Biochemist: How does a nanobody grip a mostly helical site where charged side chains lie beside greasy ones? The target is the addiction module toxin RelE, from the Bacteroidota/Chlorobiota group.

The target sequence is MGHGRKPLYFHPSCEKDYKALSDDVQADAGYNLDLVQQGKAPEVSFGPLHSLGSGVMELRLDEDTDTYRVVYVAKFSEAVFVLDAFKKKSPTGSRFPKNITERIRQRYEQARRMNEQLSK

The starting nanobody is QVQLVESGGGSVQAGGSLRLSCAASGSISSFKTVGWYRQAPGKQRELVAAILVGDFIQYADFVKGRFTISRDNAKNTVYLQMNSLKPEDTAVYYCKASKTLSLYFPSEYDYWGQGTQVTVSS

Predicted complex (target, then binder):
């Protein structure tokens, strides 16, 4: 009987992008995702993205002058799913371009269905 | 333990087709991912195509509709139909089955075949 730590799964399209981030950003995100896997709050800036799916959250990470977003959902029963990882180019523009929000919504639905299959 | 054996590789001229098969010694329906990777000399192994739990299929960008992955659970076999082959597709192709959903991070629950050579001449 185990308690505590959910597996971490990356949406397949996200996983490639995550691996392309610098080693430092991957390590920082990984540390915080590990806390989320344990049911703990991240230690970096984070917040909800309700319009993209129930329980969708973002980590806000910095490296030098660059800022990054890692979008995840932790409310699913079988795993924490990472839905997107990208460098945010403009601090002053709209929050996310439509192409990014649309792909996150699609990946959220795919993750929800994957979670349902995992629970069977 | 599952063992995976690839077949169907060979030499073909550009524009040709090959069909790869991966026979498993045990049931592949219990795995969360099954798929194909390839490795050209001096390059890292890269995803080609995978089937994930829930019958979601992921193709690498370079496939661009030329390849089709499928599986037959009754035969414990995964297939890769490769059409419109290019010299850039020359590589050893490996079958993978995994108890994880990860396509790009290695796991101790990953099982690999020995590989089959595909050579595409111009």
């Amino acid at each position: 009987m185990g308690h505590g730590r959910k597996p971490l799964y990356f949406h397949p399209s996200c996983e490639k992008d995550y691996k392309a981030l610098s080693d430092d950003v991957q390590a920082d995100a990984g540390y915080n995702l590990d806390l989320v896997q344990q049911g703990k709050a991240p230690e970096v800036s984070f917040g909800p993205l309700h319009s993209l799916g129930s329980g969708v959250m973002e980590l806000r990470l910095d490296e030098d002058t660059d800022t990054y977003r890692v979008v995840y959902v932790a409310k699913f029963s079988e795993a924490v799913f990472v839905l997107d990882a990208f460098k945010k180019k403009s601090p002053t523009g709209s929050r996310f371009p439509k192409n990014i929000t649309e792909r996150i919504r699609q990946r959220y639905e795919q993750a929800r269905r994957m979670n349902e299959q995992l629970s069977k | 333990q599952v063992q995976l054996v690839e077949s169907g590789g060979g030499s073909v001229q550009a524009g040709g087709s090959l069909r790869l098969s991966c026979a498993a010694s045990g049931s592949i329906s219990s795995f969360k991912t099954v798929g194909w990777y390839r490795q050209a000399p001096g390059k890292q192994r890269e995803l080609v195509a995978a089937i994930l739990v829930g019958d979601f299929i992921q193709y690498a960008d370079f496939v661009k509709g030329r390849f089709t992955i499928s599986r037959d659970n009754a035969k414990n076999t995964v297939y890769l139909q490769m059409n419109s082959l290019k010299p850039e597709d020359t590589a050893v192709y490996y079958c993978k089955a995994s108890k994880t959903l990860s396509l790009y991070f290695p796991s101790e629950y990953d099982y690999w075949g020995q590989g089959t050579q595909v050579t595409v001449s111009s």

Structural biologist: All structures and outcomes here are computed predictions, untested by experiment. Numbering is sequential along each chain, with no antibody scheme, and substitutions are always in the binder. Initially, CDR2 rests against target Pro12 and the helix bearing Met114, while CDR3 gathers around target Glu15.

Biochemist: Tighter or looser binding after I28L+L101I?

Structural biologist: Looser, by prediction. Position 28 in CDR1 makes no steady contact either way, and Ile101 in CDR3 meets target Tyr9 as leucine does. The contacts don't explain the decline.

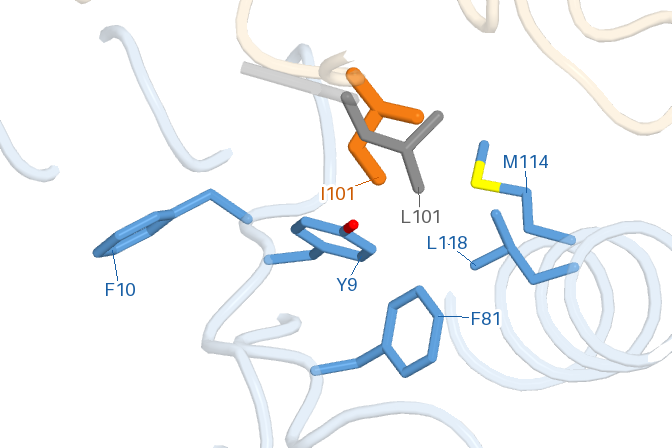
L101I near target Tyr9, with the old side chain gray, the new one orange and target residues blue. In every panel, a dashed line is a polar contact in that particular model; only those that persist from model to model count as bonds in the text.

Biochemist: Does binding rise after T100S+Y104F?

Structural biologist: No, it is predicted to fall. In CDR3, Thr100 has no steady partner, while Tyr104 lies against target Glu15 and Lys16, its backbone hydrogen-bonding to Glu15 and Lys19. The variant cannot be placed reliably. Phenylalanine keeps those backbone groups, so the missing hydroxyl or an altered loop shape may matter.

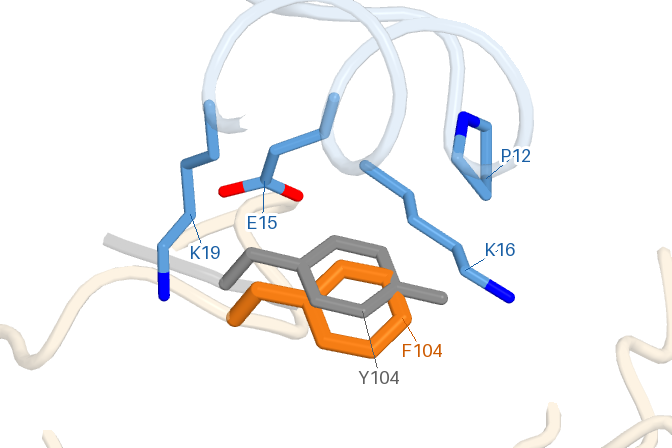
Y104F beside target Glu15, Lys16 and Lys19.

Biochemist: D55E+Q58F: keep or toss?

Structural biologist: Keep; predicted binding improves, and this becomes the working design. In CDR2, Asp55 has no steady contact, whereas Glu55 touches and hydrogen-bonds to target Gln117. Phe58 replaces glutamine against target Pro12, and aromatic faces generally suit proline rings. Either substitution could be responsible.

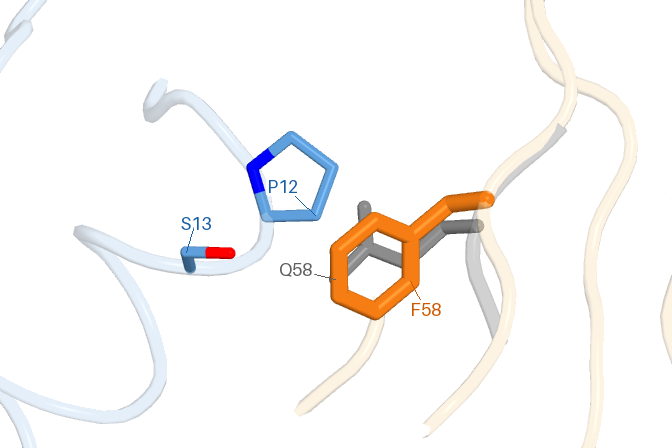
Q58F beside target Pro12 and Ser13.

Biochemist: Would K32P+L103S be worth adopting?

Structural biologist: No, modelled binding declines sharply, with no dependable placement. Binder Lys32 normally touches target Leu118, while binder Leu103 covers target Pro12 and bonds through its backbone to Glu15. Proline may distort CDR1, and serine offers little nonpolar surface.

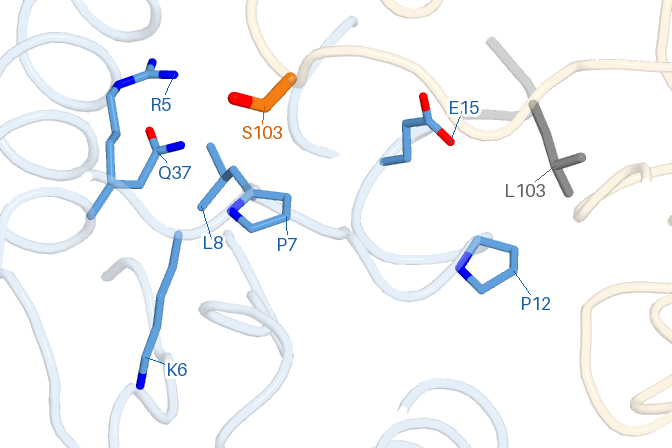
L103S, laid onto the earlier design's pose, near target Pro12 and Glu15.

Biochemist: Tell me if K32F+P106V compromises binding.

Structural biologist: No, predicted binding is about the same, so the working design stands. Phe32 meets target Leu118 as lysine does, and position 106 in CDR3 has no steady contact. Elsewhere, new packing against target Pro12 and Phe81 may offset lost packing against Arg113 and lost hydrogen bonds to Gln117 and Glu15.

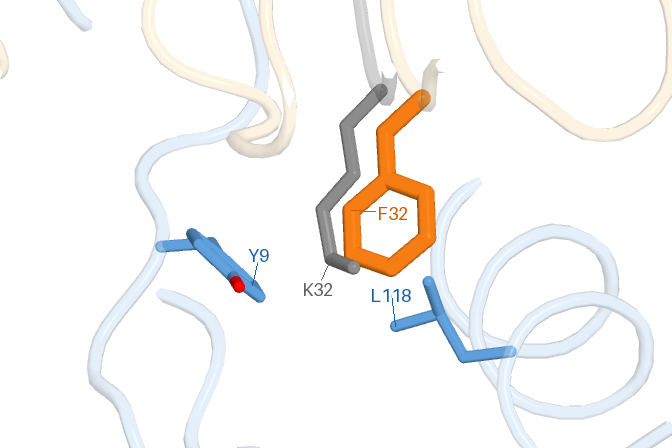
K32F near target Tyr9 and Leu118.

Biochemist: Tighter or looser with F56Q+F58P?

Structural biologist: Much looser, the prediction says, and the binder's position becomes uncertain. In the working design, Phe56 lies against target Arg113 and Met114, and Phe58 against target Pro12. Removing both rings probably strips CDR2 of useful packing, and proline may also strain its backbone.

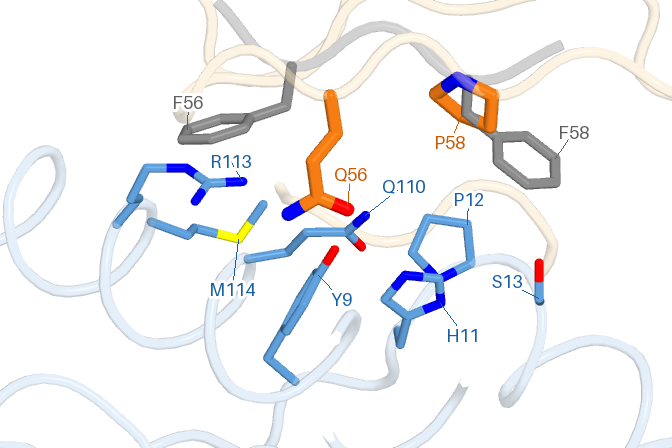
F56Q+F58P near target Pro12, Arg113 and Met114.

Biochemist: Does binding rise with F58D+Y104D?

Structural biologist: No, computed binding falls steeply, leaving no trustworthy complex. The rings facing target Pro12, Glu15 and Lys16 become short carboxylates. These are costly to bury, and binder Asp104 might repel target Glu15.

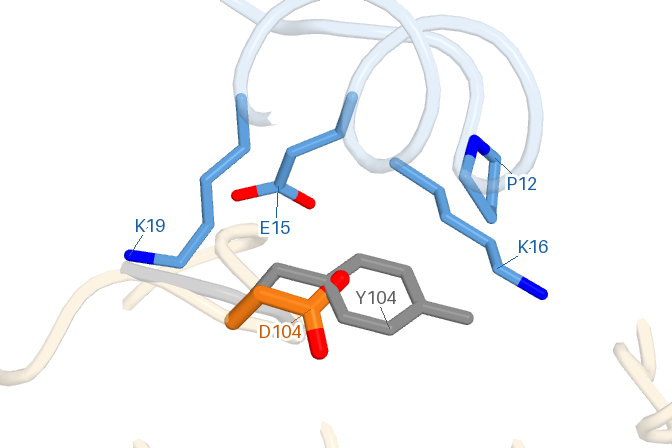
Y104D, overlaid on the earlier design's pose, near target Glu15 and Lys16.

Biochemist: Keep or toss F58L+S102D?

Structural biologist: Toss; predicted binding is far worse, and the new contacts are uncertain. Binder Ser102 hydrogen-bonds to target Glu15, so aspartate there could bring like charges together. Leucine may also fit target Pro12 less well than phenylalanine.

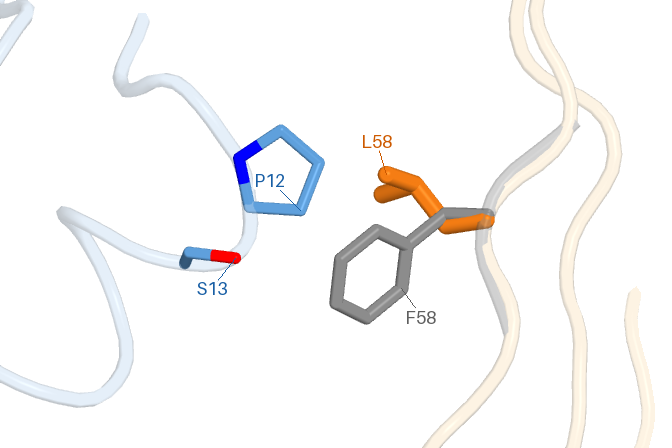
F58L, laid onto the earlier design's pose, beside target Pro12 and Ser13.

Biochemist: Would V53L+Y109D be worth keeping?

Structural biologist: Yes, modelled binding improves, and both join the working design. Val53 in CDR2 touches target Gln117 and Leu118; the longer leucine also reaches Met114, plausibly filling that patch better. Binder position 109 has no steady contact, though an indirect effect is possible. Within CDR2, Phe58 gains target His11, Leu52 leaves target Pro12, and Glu55 loses its hydrogen bond.

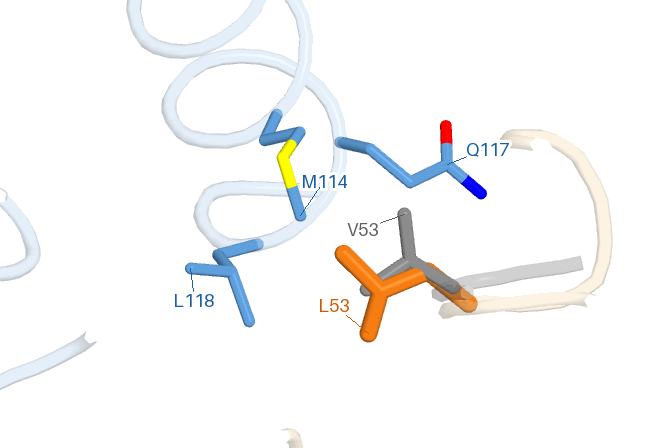
V53L beside target Met114, Gln117 and Leu118.

Biochemist: On this background, does K32F+P106V compromise binding?

Structural biologist: No, predicted binding holds about level, and the pair is not carried forward. Binder Lys32 only grazes target Tyr9, whereas Phe32 rests on target Leu118; position 106 still lacks a steady partner. Binder Glu55 regains its bond to target Gln117, but binder Phe105 loses its backbone bond to target Glu15.

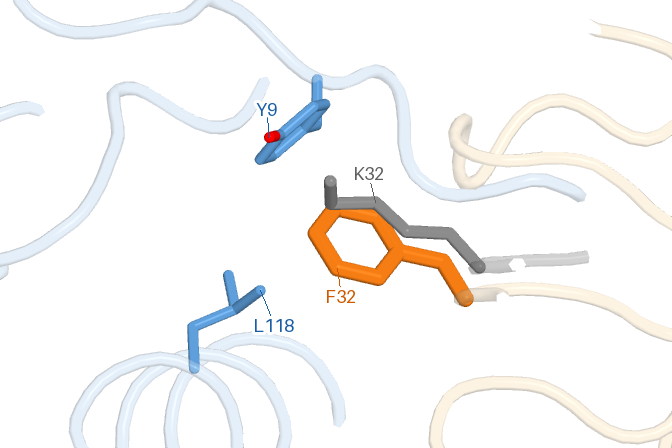
K32F with target Tyr9 and Leu118.

Biochemist: Tighter or looser after F56Q+F58L?

Structural biologist: Far looser in the prediction, with no reliable arrangement. The original rings cover target Arg113, Met114, His11 and Pro12. Since this pair fares badly even without proline, lost aromatic packing seems a likely cause.

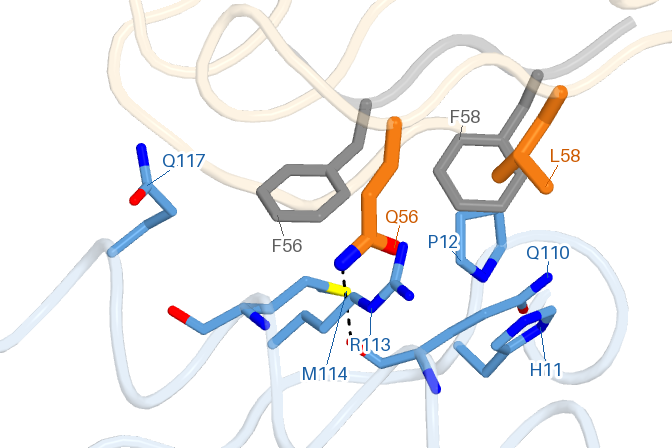
F56Q+F58L near target His11, Pro12, Arg113 and Met114.

Biochemist: Does binding rise after S102A+F105Y?

Structural biologist: Yes, it is predicted to rise, and the working design takes both. Tyr105 preserves phenylalanine's packing against target Glu15, Tyr18 and Lys19 and its backbone bond to Glu15. It adds a hydrogen bond to target Gln26, presumably through its hydroxyl. Binder Ala102 merely brushes target Glu15, giving up serine's bond, and binder Tyr104 loses its backbone bond to target Lys19. The new bond may outweigh these losses, though alanine could contribute too.

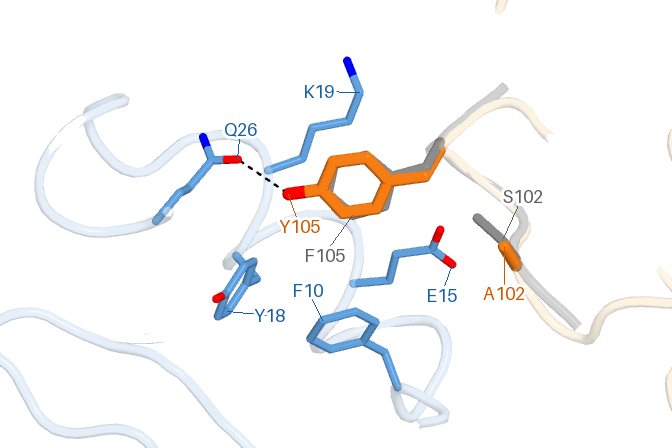
S102A+F105Y near target Glu15, Tyr18, Lys19 and Gln26.

Biochemist: L53G+L103F: keep or toss?

Structural biologist: Toss; computed binding worsens greatly, and no clear pose emerges. Glycine removes the side chain spanning target Met114, Gln117 and Leu118, while phenylalanine may be too bulky for leucine's place against target Pro12.

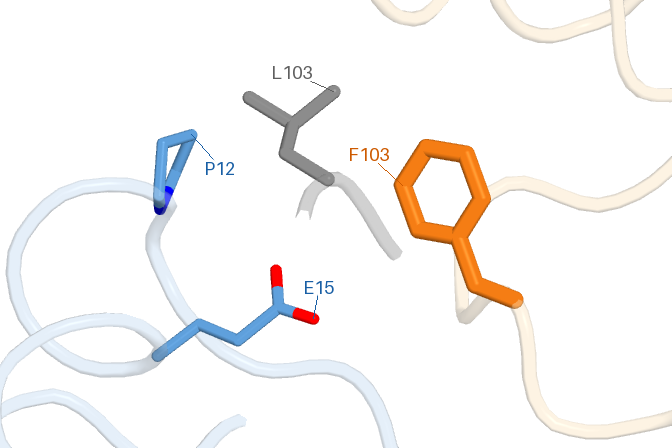
L103F, overlaid on the earlier design's pose, beside target Pro12 and Glu15.

Biochemist: Would F56Q+L103M be worth adopting?

Structural biologist: No, predicted binding drops heavily, and the placement is unreliable. Glutamine puts a polar amide where a ring meets target Arg113 and Met114, and flexible methionine replaces leucine at target Pro12. Every variant containing F56Q fares badly, although none isolates it.

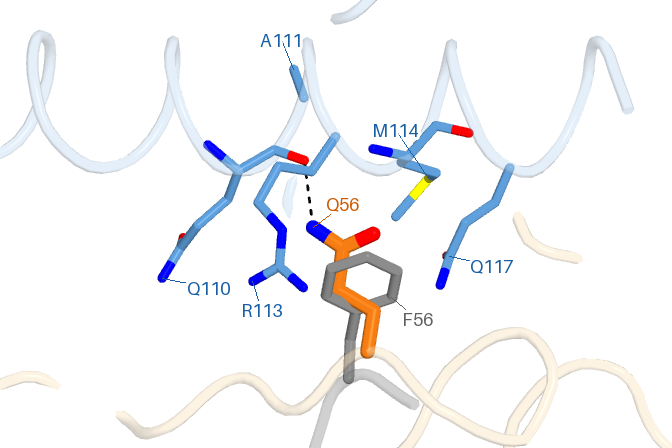
F56Q near target Gln110, Arg113 and Met114.

Biochemist: Tell me if F58A+Y105R compromises binding.

Structural biologist: Yes, severely, by prediction, and the new contacts cannot be trusted. Alanine removes the ring now touching target Pro12 and Met114. Arginine probably cannot reproduce tyrosine's fit against target Tyr18 and Gln26, and it could bring positive charge near Lys19.

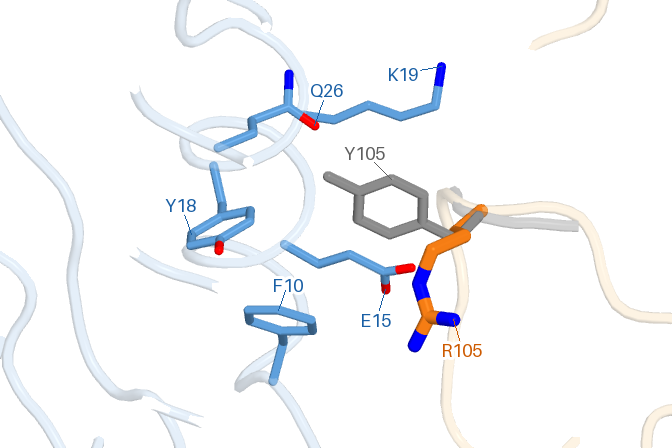
Y105R, laid onto the earlier design's pose, near target Tyr18, Lys19 and Gln26.

Biochemist: Tighter or looser with E55D+F58E?

Structural biologist: Looser, as modelled. Binder Asp55 hydrogen-bonds to target Gln117, which Glu55 only skims. Binder Glu58 keeps target Pro12 and bonds to Ser13 but loses Met114, while binder Leu52 returns to target Pro12. The added hydrogen bonds apparently fail to repay the lost aromatic packing.

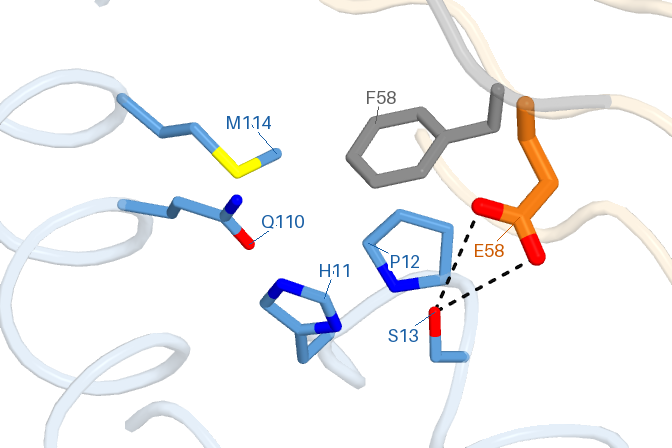
F58E near target Pro12, Ser13 and Met114.

Biochemist: Which design is best overall?

Structural biologist: The one carrying V53L+D55E+Q58F+S102A+F105Y+Y109D. It is predicted to bind far better than the start, with a confidently modelled interface.

Its sequence is QVQLVESGGGSVQAGGSLRLSCAASGSISSFKTVGWYRQAPGKQRELVAAILLGEFIFYADFVKGRFTISRDNAKNTVYLQMNSLKPEDTAVYYCKASKTLALYYPSEDDYWGQGTQVTVSS

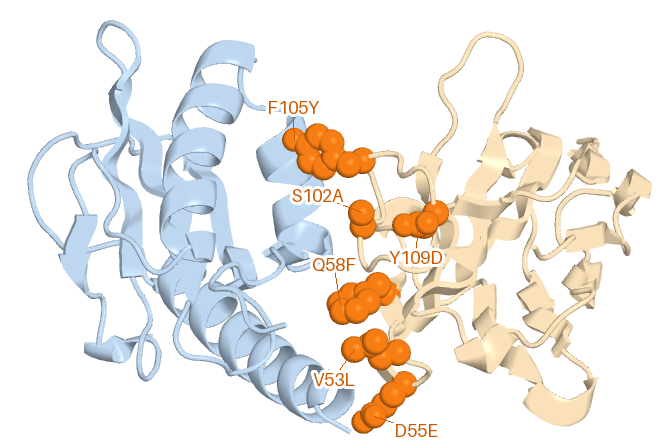
The final complex, with the target pale blue, the binder pale orange and side chains that differ from the start as orange spheres.

Biochemist: What does this target want from a binder?

Structural biologist: The predictions favor nonpolar packing from CDR2: Leu53 against target Met114, Gln117 and Leu118, and phenylalanines at 56 and 58 across target Arg113, Met114 and Pro12. In CDR3, they favor leucines at 101 and 103, against target Tyr9 and Pro12, and tyrosines at 104 and 105, the latter reaching target Gln26. The binder's backbone from 103 to 105 hydrogen-bonds to target Glu15, while position 32 accepts lysine or phenylalanine beside target Leu118.

They disfavor shrinking the CDR2 packing residues or making them polar, replacing binder Leu103, and introducing charge at 102, 104 or 105. Because the substitutions come in pairs, each single-position preference remains an inference.